User: The target is a bacterial PIN domain protein: MKSTLIDAGPIIALFNKNDTYHKKIKDFMKEYKGILLSTWPVVTEVSHMLDFSVQTQIDFLTWVNIGGIILEDIDNKDISRISELSRKYSDVPMDVADASLVVLSEKKNIKEIITIDSDYYIYRTVKKEMIKNIFHYTVL
The starting nanobody, numbered sequentially, is: QVQLQESGGGLVQPGGSLRLSCAASGDVASIRVWGWYRQSPGKQRELVATIRINGDIEHVYSVKGRFTISRENAKNAWYLQMNSLKPEDTGVYYCHARGMFFEESWGQGTQVTVSS
Every structure and effect here is computed, not measured.

What happens to binding if we go with M100F?

Advisor: Predicted binding improves. In CDR3, M100 lies against the target's M29 and W63. F100 keeps both, plus the backbone hydrogen bond to W63, and also reaches L14, L36 and G68. The ring probably fills this hydrophobic pocket better. This becomes the baseline.

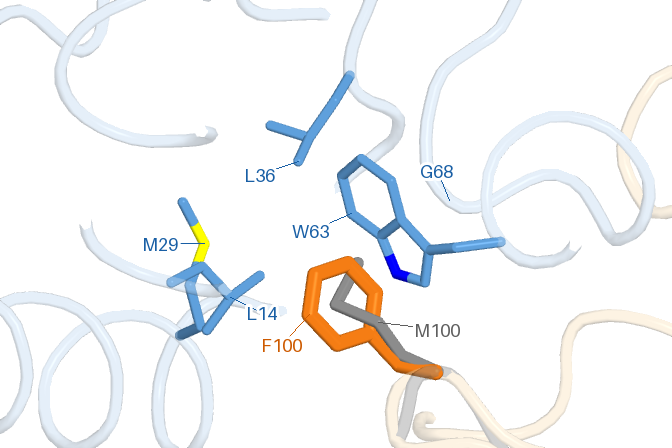
M100F beside target L14, M29, L36 and W63, with the old side chain gray, the new orange and target residues blue. Each close-up shows one of several predicted models, with close polar atoms joined by dashes; the description keeps to bonds found in a majority of the models.

User: Do F100Y and F101R together reduce affinity?

Advisor: Yes, predicted affinity falls sharply, with no reliable pose. Baseline F101 rests on the target's K26, M29 and K30, where arginine could be repelled by the lysines, but the two changes can't be separated here.

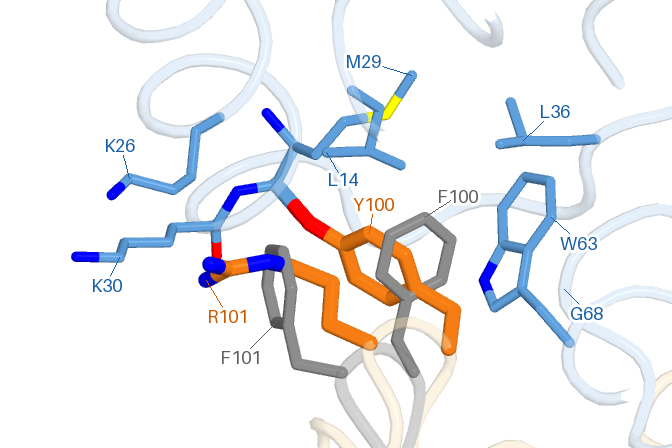
F100Y and F101R near target K26, M29, K30 and W63.

User: What do R32K and I53T do to affinity?

Advisor: They greatly reduce it in the prediction, leaving the pose uncertain. In the baseline, R32 in CDR1 hydrogen-bonds to the target's G34 backbone, and I53 in CDR2 touches its I35. Either shorter side chain might be responsible.

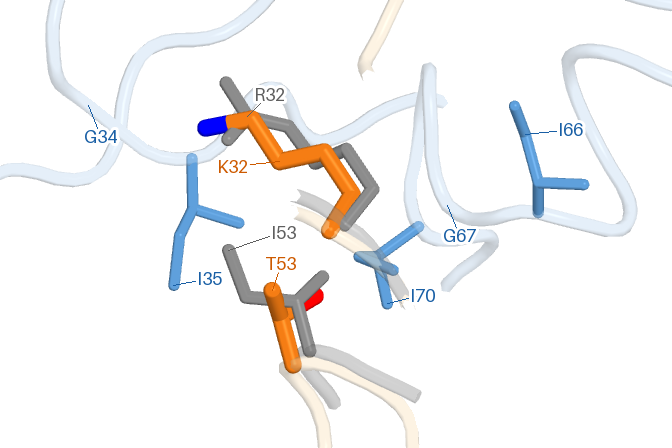
R32K and I53T overlaid on the earlier pose, near target G34, I35 and G67.

User: What happens with R52Y plus F100Y?

Advisor: Modelled binding gets much weaker, with no dependable pose. Baseline R52 in CDR2 hydrogen-bonds to the backbone and side chain of the target's N65. Tyrosine may not replace those bonds, but F100Y could explain the loss alone.

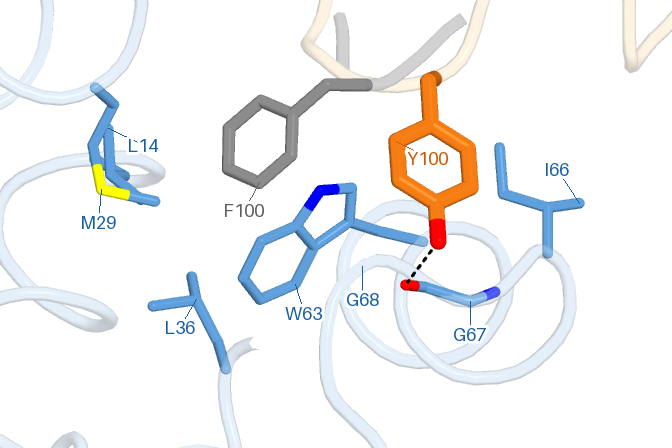
F100Y near target L14, M29, L36 and W63.

User: Does F101Y reduce affinity?

Advisor: Yes, computed affinity decreases, and the pose is uncertain. F101 lies along the target's M29 and the lysines K26 and K30, whose hydrocarbon stems may suit a wholly nonpolar ring.

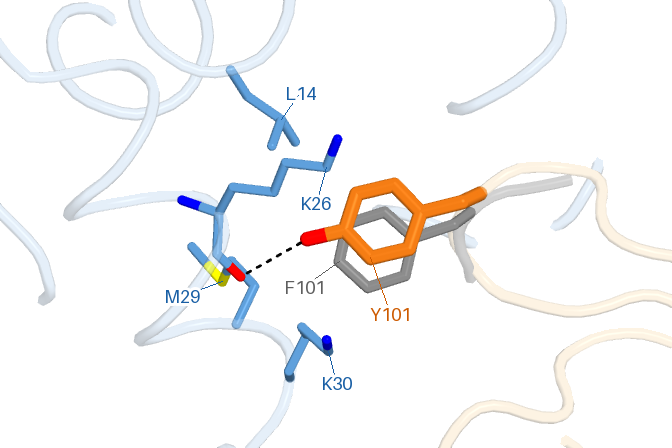
F101Y near target K26, M29 and K30.

User: What does F102N do to affinity?

Advisor: It lowers predicted affinity greatly, and no convincing pose emerges. F102 in CDR3 covers the target's helical T62, W63 and I66. Small, polar asparagine presumably cannot replace that hydrophobic contact.

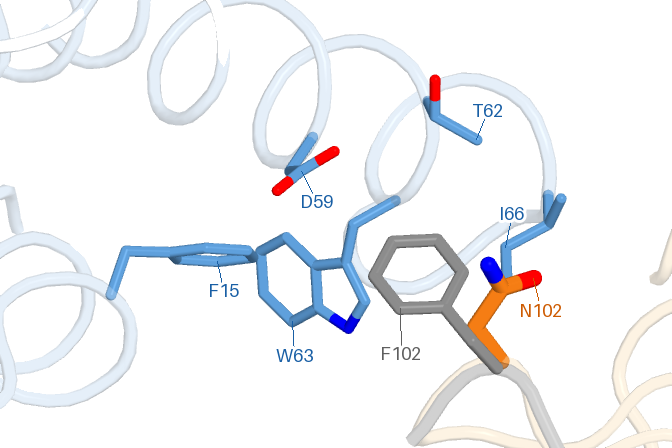
F102N near target T62, W63 and I66.

User: What happens if we make F100Y alone?

Advisor: Predicted binding gets much weaker, again without a trustworthy pose. The pocket lined by the target's L14, M29, L36 and W63 probably lacks room or a partner for the hydroxyl. This change could account for both earlier pairs containing it, so F101R and R52Y remain unresolved.

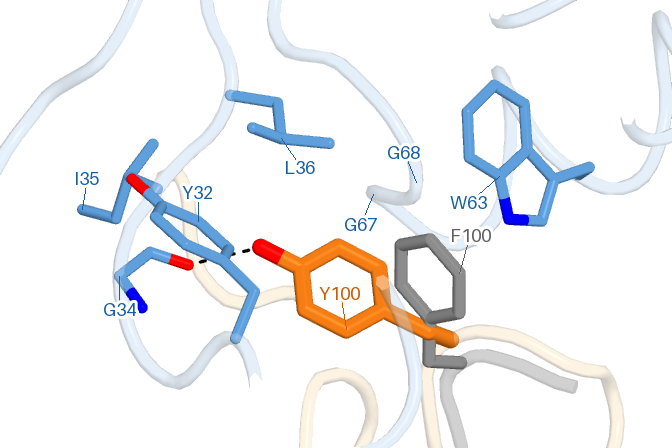
F100Y near target L36, W63 and G68.

User: Do S30H and I53F together reduce affinity?

Advisor: No, predicted affinity increases. S30 in CDR1 has no consistent contact, whereas H30 hydrogen-bonds to the target's M29 and Y32 backbones and leans on its K30. F53 keeps the target's I35 and adds I70, while the binder's R52 loses its backbone bond to N65. Credit can't be divided from this pair alone. Both enter the baseline.

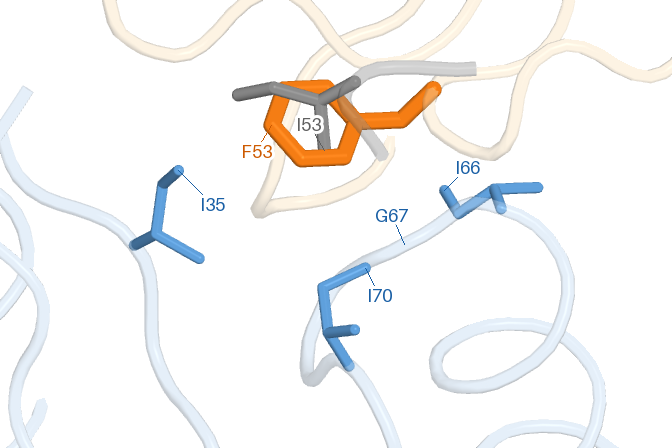
I53F near target I35, G67 and I70.

User: What does F102Y do to affinity?

Advisor: It reduces predicted affinity. Y102 retains the target's T62, W63 and I66 and adds hydrogen bonds to the D59 and W63 backbones, so the contacts don't explain the drop. Perhaps burying the hydroxyl costs more than those bonds repay.

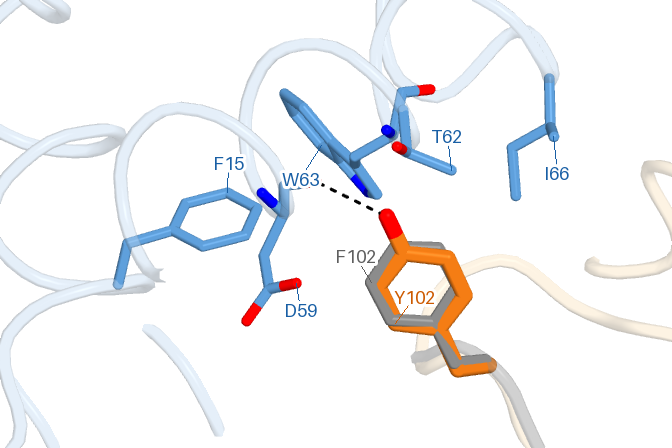
F102Y near target D59, T62, W63 and I66.

User: What happens with F101Y on this baseline?

Advisor: Modelled binding gets much weaker. Y101 keeps the target's K30 and gains a hydrogen bond to its K26 backbone, but loses M29. Both designs with tyrosine here suggest that nonpolar packing matters more than an added polar group.

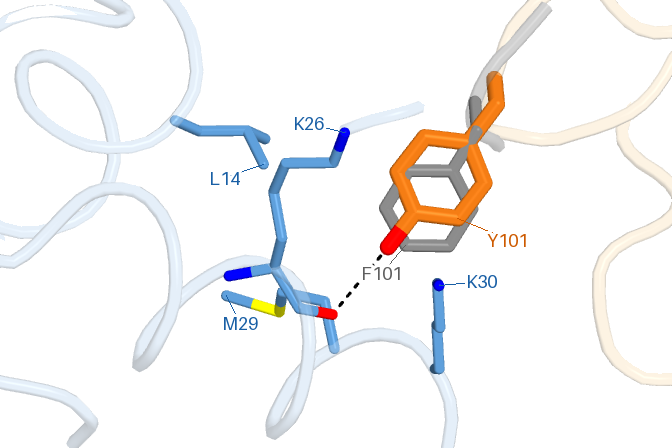
F101Y beside target K26, M29 and K30.

User: Does H30T reduce affinity?

Advisor: Yes, predicted affinity drops steeply, and the pose becomes unreliable. Threonine, like the original serine, is probably too short to reach the target's M29 and Y32 backbones as histidine does.

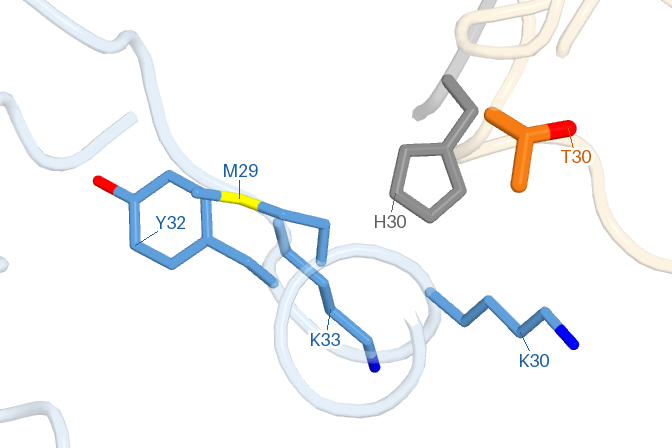
H30T near target M29, K30 and Y32.

User: What does D27S do to affinity?

Advisor: It cuts computed affinity sharply, with no settled pose. Baseline D27 in CDR1 forms a salt bridge with the target's K33. Neutral serine cannot, which may explain the loss.

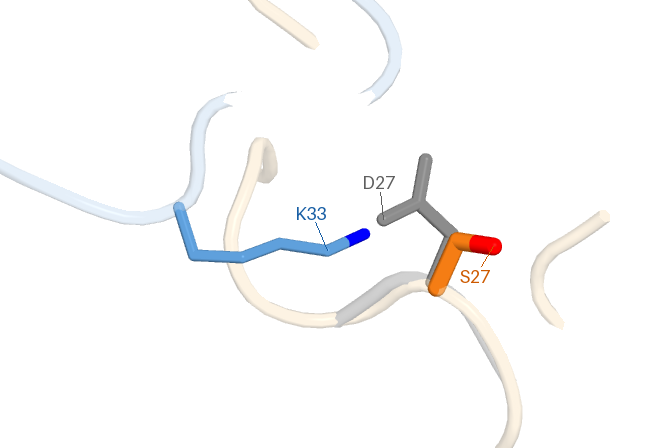
D27S overlaid on the earlier pose, near target K33.

User: What happens if we combine D27Y and F102Y?

Advisor: Predicted binding gets much weaker, and the pose is uncertain. The charge facing the target's K33 disappears, and the ring over its W63 gains a hydroxyl already unfavorable alone. Both may contribute.

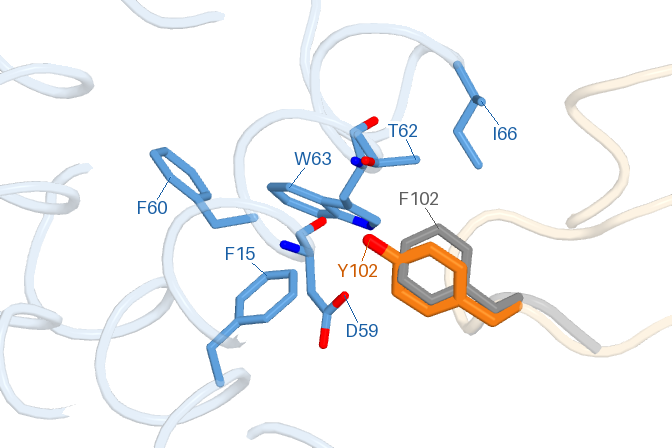
F102Y overlaid on the earlier pose, near target T62, W63 and I66.

User: Does the reversal F53I reduce affinity?

Advisor: No, predicted affinity increases. I53 keeps the target's I35 and I70 and adds G67. The binder's R32 and R52 regain backbone bonds to the target's G34 and N65, and H30 gains one to its K30. Isoleucine may let the loops settle more snugly. This becomes the baseline, and it isolates S30H as the source of the earlier gain.

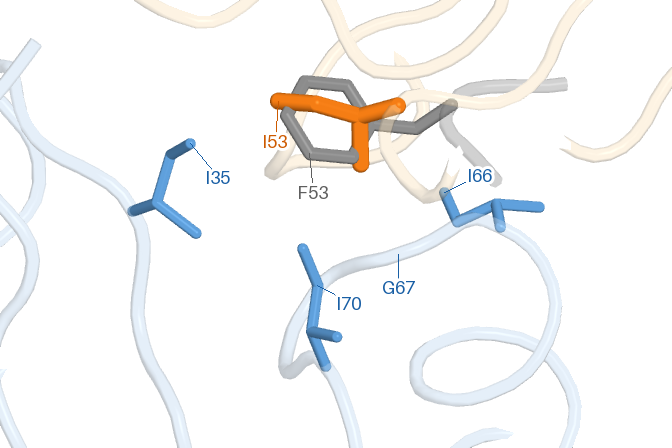
F53I near target I35, G67 and I70.

User: What does A29W do to affinity?

Advisor: It greatly reduces predicted affinity. A29 in CDR1 sits against the target's K33, whereas W29 only grazes its I66. The binder's H30 loses its bond to Y32, and I53 loses I70, suggesting that the bulky ring shifts the binder.

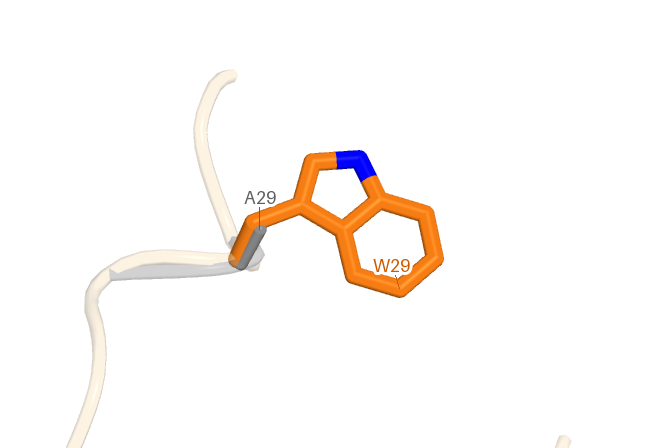
A29W, with the old binder overlaid on the new pose.

User: What happens if we go with G99D?

Advisor: Modelled binding gets much weaker. Both residues only brush the target's I66, and the binder's N54 loses I70, which hardly explains so large a drop. Glycine may allow a CDR3 shape that positions the phenylalanines, or charge may be unwelcome here.

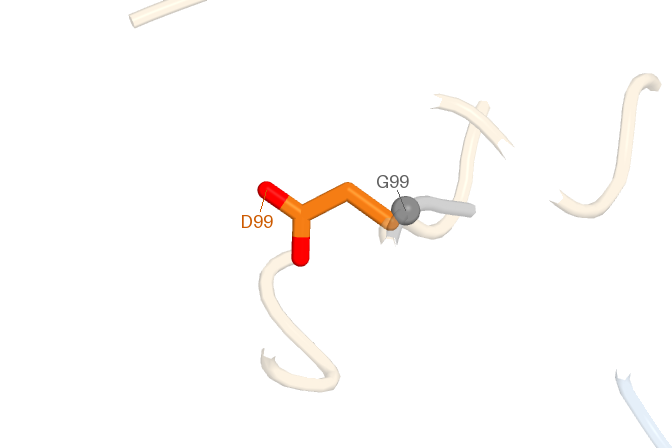
G99D, with no target residue close enough to draw.

User: Does R32K alone reduce affinity?

Advisor: Yes, predicted affinity decreases. K32 still touches the target's G67 but lacks arginine's hydrogen bonds to the G34 and G67 backbones. Since the charge is unchanged, arginine's reach and multiple donors probably matter.

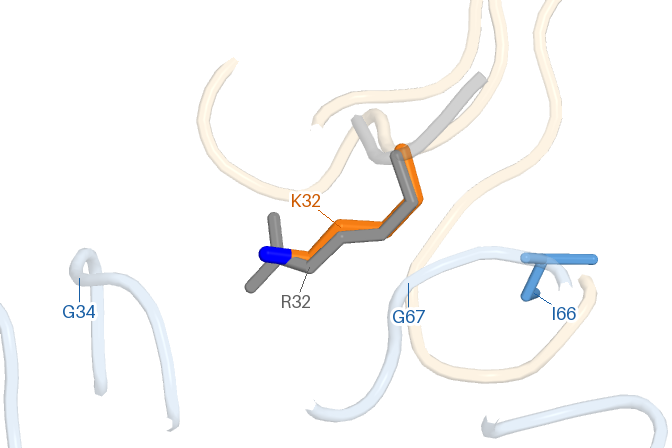
R32K near target G34, I66 and G67.

User: What does E58N do to affinity?

Advisor: It leaves predicted affinity about the same. Neither residue at this CDR2 position makes lasting contact with the target, although the binder's H30 loses its bond to the target's K30 backbone. The baseline stays.

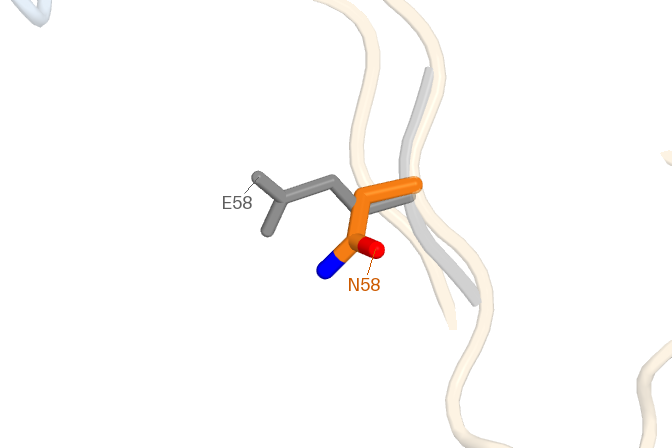
E58N, with no target residue close enough to draw.

User: Which design is best overall, and what does this target want?

Advisor: The best carries S30H and M100F: QVQLQESGGGLVQPGGSLRLSCAASGDVAHIRVWGWYRQSPGKQRELVATIRINGDIEHVYSVKGRFTISRENAKNAWYLQMNSLKPEDTGVYYCHARGFFFEESWGQGTQVTVSS

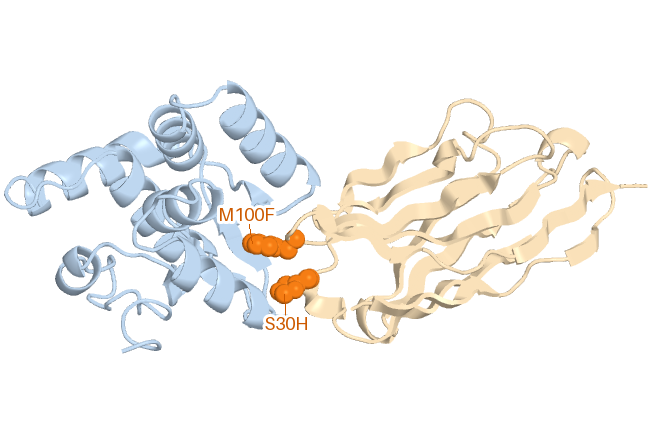
The final complex, with the target pale blue, the binder pale orange and the changed side chains as orange spheres.

Its predicted binding is far better than the start's, though the modelled interface is only moderately certain.

The predictions favor three phenylalanines in CDR3: F100 in the pocket formed by the target's L14, M29, L36 and W63, F101 on its M29 and K30, and F102 over its T62, W63 and I66. Around them, they favor side chains that reach the target's backbone: H30 to M29, K30 and Y32, and R32 to G34 and G67. The binder's R52 also bonds to the target's N65, though it is never tested alone. At binder position 53, isoleucine suits the target's I35 and I70 better than phenylalanine. Aspartate seems worth keeping at binder position 27, although its salt bridge is not among the final design's listed contacts.

The predictions argue against tyrosine at binder positions 100 to 102, even when it adds hydrogen bonds, against shorter side chains at 30, 32 and 102, and against replacing the small A29 with tryptophan or G99 with aspartate.